The target is a transferase from Candidatus Bathyarchaeota archaeon.

Target sequence: MEKVVIIGAGGFGREILDIFIAENKVSQKWKVLGFVDENPKLHGQILNGYPVLGSFDWFKTINSKEVKVVVAIGDNKVRKKVVEKAKDQGLAFCNIVHPSVIMTPFVSMGEGVIITAGVILTNRIKIGNHVIINLDVTIGHDTVIEDFVNLNPGVHINGNNKIGEGTYIGSGAVTIQDISIGKWSIVGAGAVVIRDVPDSVVAVGVPAEVKKALKKPVEV

Starting minibinder sequence: MIDFDRFTTEELRAMREAAIDAIQELAQNPDNPEENEAEAQRYRRAARRIYAVLLRRYEEREARQ

All structures and outcomes here are computed, not measured, with each effect judged by comparing how predicted interfaces score.

What does the replacement R16Q do to the starting binder?

Predicted affinity increases greatly. In the binder's first helix, R16 lies against target W58 and hydrogen-bonds to both the backbone and side chain of target T61. Glutamine keeps only the side-chain bond, while binder L55 gains contact with target D57 and binder R13 loses its bond to the backbone of target I62. A shorter, neutral polar residue may fit more comfortably here, though the contacts alone do not explain so large a gain. This candidate becomes the baseline.

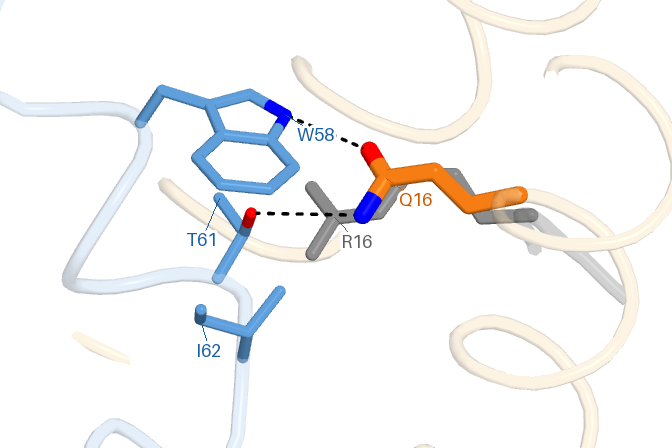
R16Q is shown with target W58, T61 and I62, with the old side chain in gray, the new one in orange and target residues in blue. Dashes in these pictures mark polar contacts in a single prediction; the description keeps to bonds found in a majority of the models.

How does I23A/A40P, with a replacement in each helix, compare with that baseline?

It is far inferior by the score and is dropped. Binder I23 rests on target I46 and P51, a nonpolar contact that alanine cannot maintain. Binder A40 only grazes target I46, and proline makes no lasting contact. Among other shifts, the salt bridge from binder E17 to target K31 disappears. Lost packing or a proline distorting the second helix could be responsible, and this candidate cannot separate them.

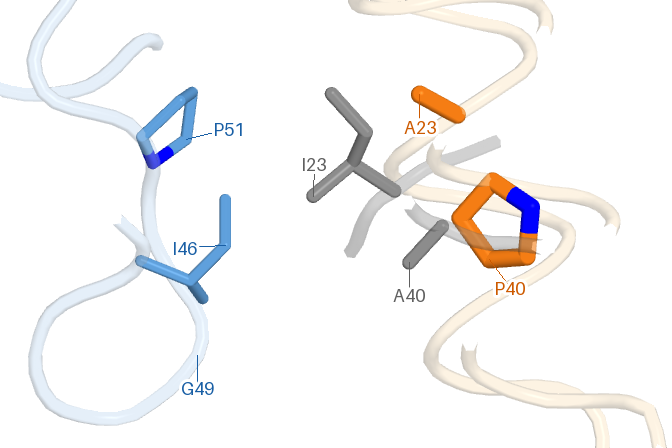
I23A/A40P is shown with target I46, G49 and P51.

What happens with E17D/L55H?

The candidate is much less likely to bind, by the model, so the baseline stands. Binder E17 forms salt bridges with target K3 and K31, while binder L55, in the second helix, leans on target D57 and K60. The variant cannot be placed reliably, leaving its contacts unknown. Aspartate may be too short to reach the lysines, or histidine may fit poorly where leucine sat.

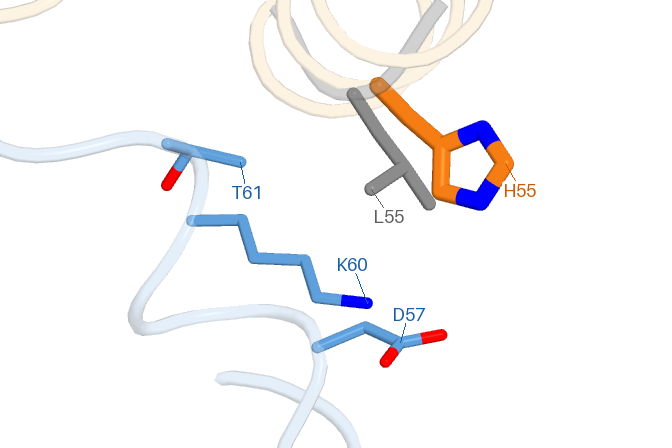
L55H is shown with target D57, K60 and T61, with the variant laid onto the earlier design's pose.

How does A27V fare in the first helix?

Predicted affinity decreases, and alanine stays. Both side chains touch target G49, and no other contact changes. Valine's branching may be awkward so close to the target's backbone, or less favorable in a helix, but the contacts do not settle the cause.

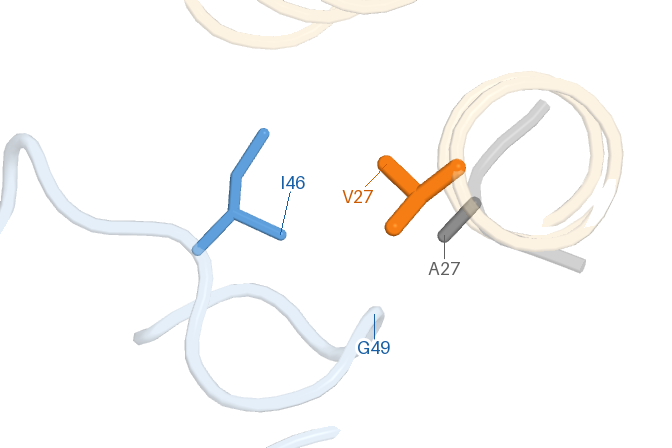
A27V is shown beside target I46 and G49.

And what about Q28I, one position along?

This replacement is predicted to be harmful and is not kept. In the baseline, binder Q28 just brushes target Y50. Isoleucine finds no stable partner, and binder Q24 loses its hydrogen bond to the backbone of target L33. A polar side chain seems better suited to this edge of the interface.

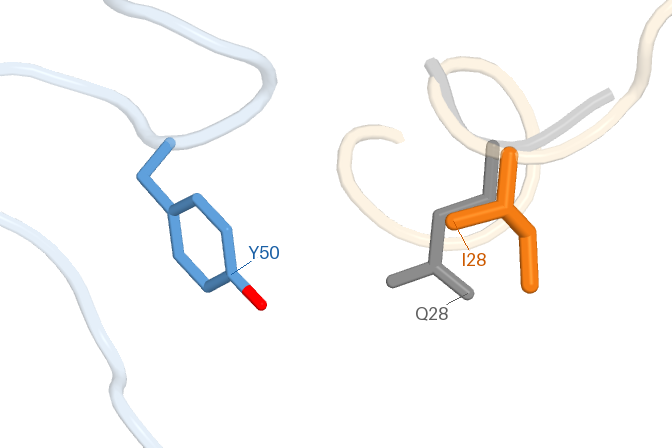
Q28I is shown with target Y50.

What follows from R13A?

The candidate is far inferior by the score, so arginine remains. From the first helix, binder R13 hydrogen-bonds to the backbone of target T61 and lies along target I62. With alanine, the model finds no dependable arrangement of the complex. A methyl group has neither the reach nor a hydrogen-bond donor, which suggests that arginine serves as an anchor.

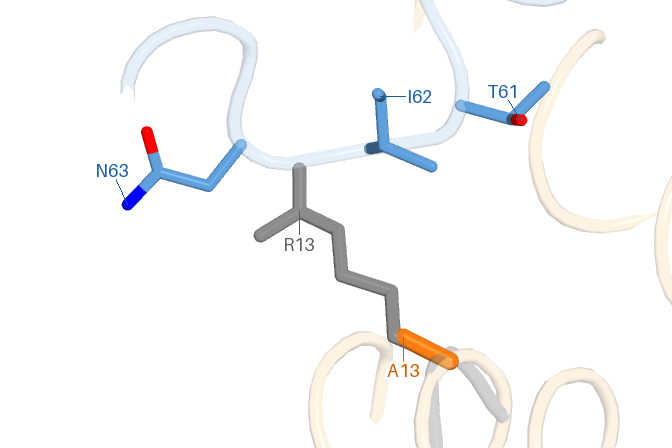
R13A is overlaid on the earlier design's pose, beside target T61, I62 and N63.

How does the model respond to Q16I/D21E?

Predicted affinity decreases sharply, and neither replacement is carried forward. In the baseline, binder Q16 hydrogen-bonds to target T61, and binder D21 forms a salt bridge with target K31. Isoleucine cannot make that hydrogen bond, while glutamate keeps the charge but moves it farther out. The variant's placement is uncertain, and either change could be to blame.

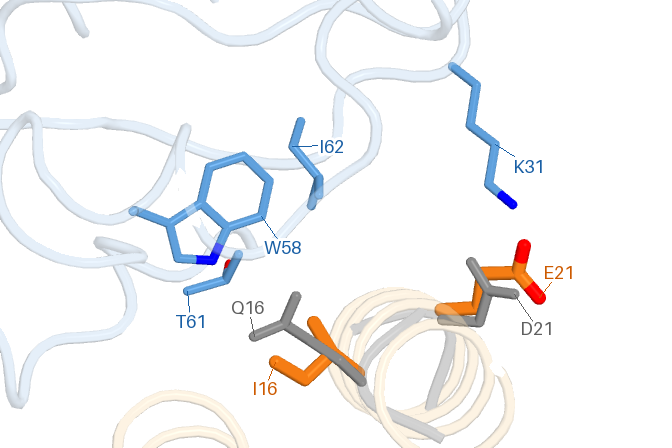
Q16I/D21E is overlaid on the earlier design's pose, with target K31, W58, T61 and I62.

What does Q16L do by itself?

It is predicted to be very harmful, and Q16 stays. Leucine is close to glutamine in size but lacks the amide that bonds to target T61, and again no trustworthy pose emerges. Taken with the arginine result, this suggests that binder position 16 needs hydrogen bonding as well as moderate size.

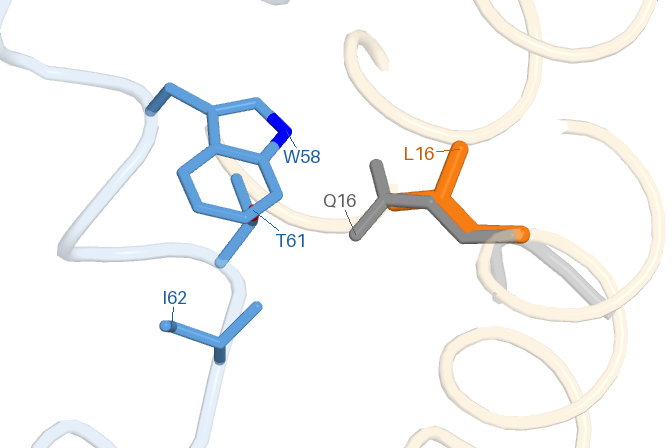
Q16L is superimposed on the earlier design's pose, near target W58, T61 and I62.

What comes of exchanging aromatic rings with Y58W?

By the model, the candidate is less likely to bind, so tyrosine is retained. Binder Y58, late in the second helix, sits against target K60. Tryptophan does the same, and binder Q28 even gains contact with target G49. These contacts leave the decline unexplained.

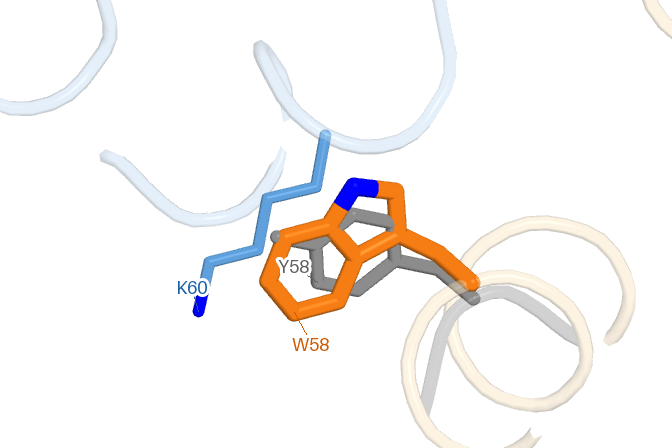
The binder's Y58W is shown with target K60.

Where does R48Q/R57H leave the design?

It is superior by the score and becomes the baseline, with R16Q retained. Both positions are in the second helix: binder R48 only skims target H43, and R57 and both new residues lack any persistent contact. The gains appear elsewhere, as binder Y51 meets target G54 and hydrogen-bonds to the backbone of target S55, and binder L55 reaches target T61. Removing positive charge may let this helix settle closer, but neither replacement can be credited alone.

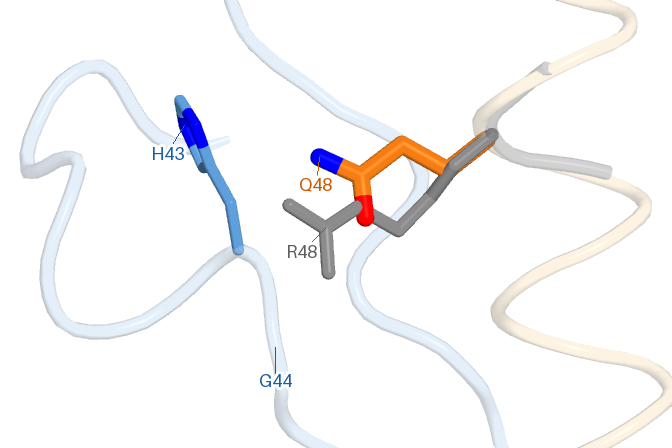
R48Q is shown with target H43 and G44.

What if E17K reverses a charge in the first helix?

The candidate is far less likely to bind, by the model, and is set aside. Binder E17 pairs with target K3 and K31, whereas lysine would bring a positive charge up to them. Repulsion is a plausible reason why the variant has no reliable placement.

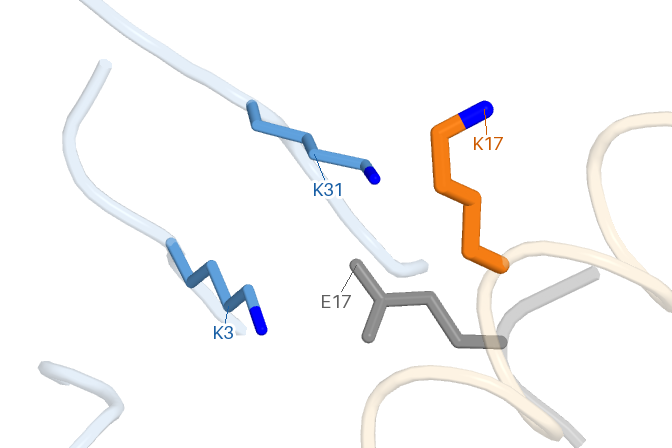
E17K is laid onto the earlier design's pose, with target K3 and K31.

How does R13V compare with the baseline?

Predicted affinity decreases steeply, and R13 is kept. Valine makes only glancing contact with target T61, giving up arginine's backbone hydrogen bond there and its contact with target I62. As with alanine, a short nonpolar side chain appears unable to span the gap.

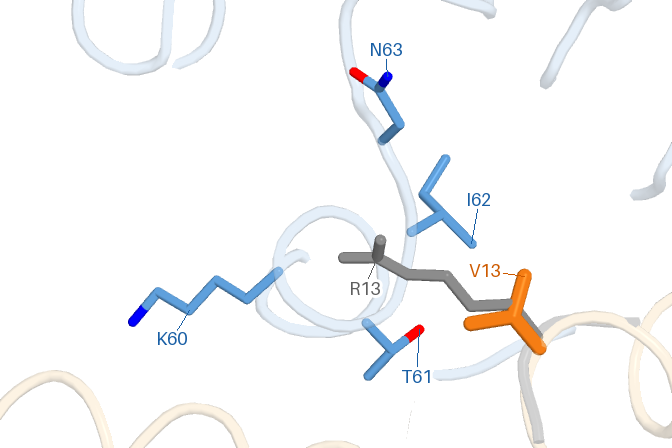
R13V is shown with target K60, T61, I62 and N63.

What is the effect of R44V in the second helix?

It is predicted to be very helpful and joins the baseline. Binder R44 hydrogen-bonds to the backbone of target G44 and rests against target G44 and I46. Valine gives up the bond but still touches both residues. Meanwhile, binder Q28 settles against target G49 and Y50 and hydrogen-bonds to the G49 backbone. A compact nonpolar group probably suits target I46 and may allow the neighboring helix to seat better.

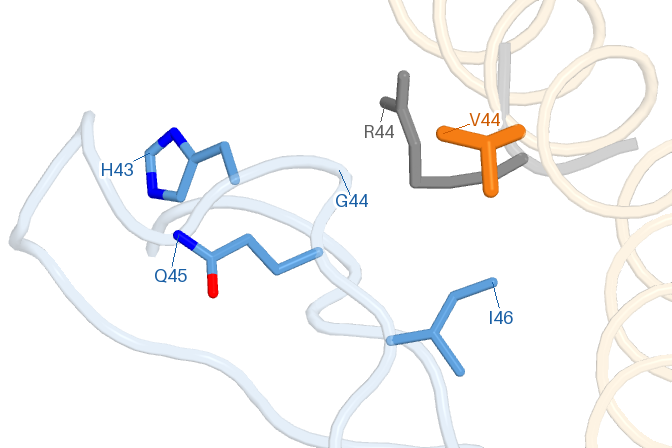
The binder's R44V is shown with target H43, G44, Q45 and I46.

What happens when L54E introduces an acid farther along that helix?

The result is far inferior by the score, so leucine stays. Glutamate touches target T61, as leucine does, but nearby hydrogen bonds vanish: those from binder Q16 to target W58 and T61, and that from binder Y51 to the backbone of target W58. A charge in this spot may disturb a polar network that leucine shelters.

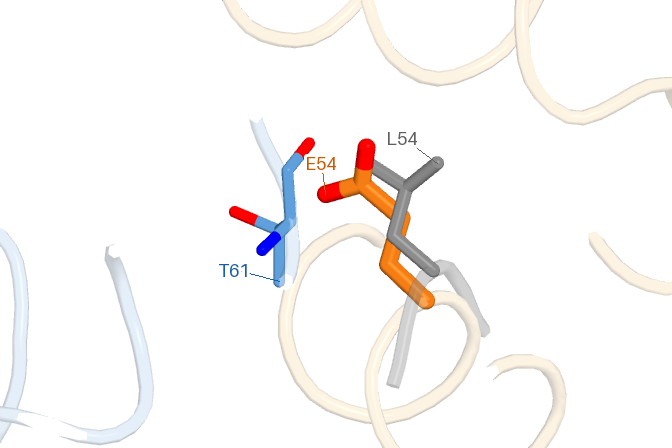
L54E is shown with target T61.

And how does the neighboring replacement L55M turn out?

It is predicted to be harmless but no real help, and the baseline is unchanged. Methionine keeps leucine's contacts with target K60 and T61 but not D57. Binder Y51 also loses contact with target G54 and its bonds to the backbone of target S55 and W58. Why these losses cost so little is unclear, and it cautions against crediting any one of those contacts too strongly.

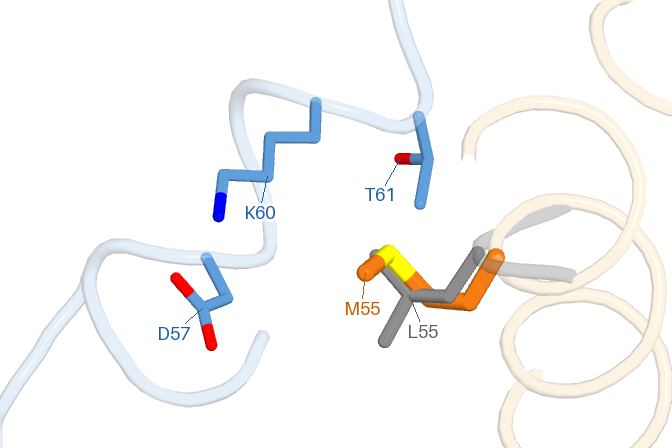
L55M is shown with target D57, K60 and T61.

Which candidate is best overall?

The design carrying R16Q/R44V/R48Q/R57H is the best, far superior to the start by the score, and its interface is predicted with confidence.

Final sequence: MIDFDRFTTEELRAMQEAAIDAIQELAQNPDNPEENEAEAQRYVRAAQRIYAVLLRHYEEREARQ

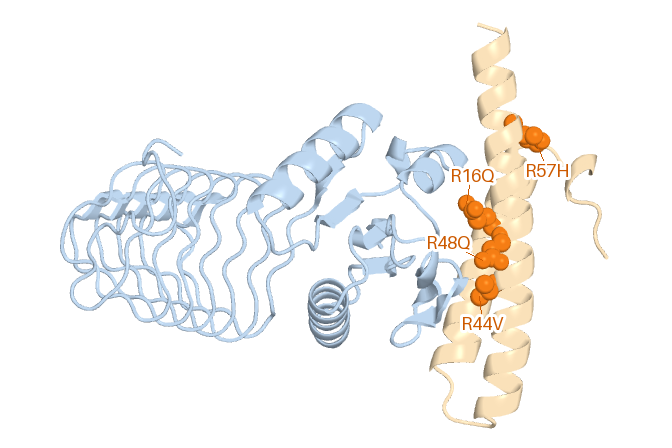
The whole final complex is shown with the target in pale blue, the binder in pale orange and the side chains that differ from the start as orange spheres.

What, then, does this target want from a binder?

On the first helix, the predictions favor a long hydrogen-bond donor, R13, reaching the backbone of target T61 and I62, and a medium-sized neutral amide, Q16, bonding to target W58 and T61. Acidic E17 and D21 complement the target's K3 and K31 patch. Binder I20 covers target L33 and L53, binder I23 covers target I46 and P51, and binder Q24 bonds to the backbone of target V32 and L33, although I20 and Q24 are never varied and D21 and I23 change only in pairs. Near target G49, small A27 and polar Q28 are preferred.

On the second helix, they favor compact, nonpolar V44 against target G44 and I46, leucine at 54 against target T61, and leucine or methionine at 55. Binder Y51, also never varied, spreads across the target from G54 to T61, and tyrosine is preferred to tryptophan at binder position 58. Glutamine at 48 and histidine at 57, taken together, are favored over arginines that hardly engage the target.

The predictions argue against short nonpolar residues at binder position 13, hydrophobic ones at 16 or 28, a positive charge at 17, added bulk at 27 and a negative charge at 54. Shortening E17 or I23 and putting proline in the second helix are also suspect, though the evidence comes only from paired replacements.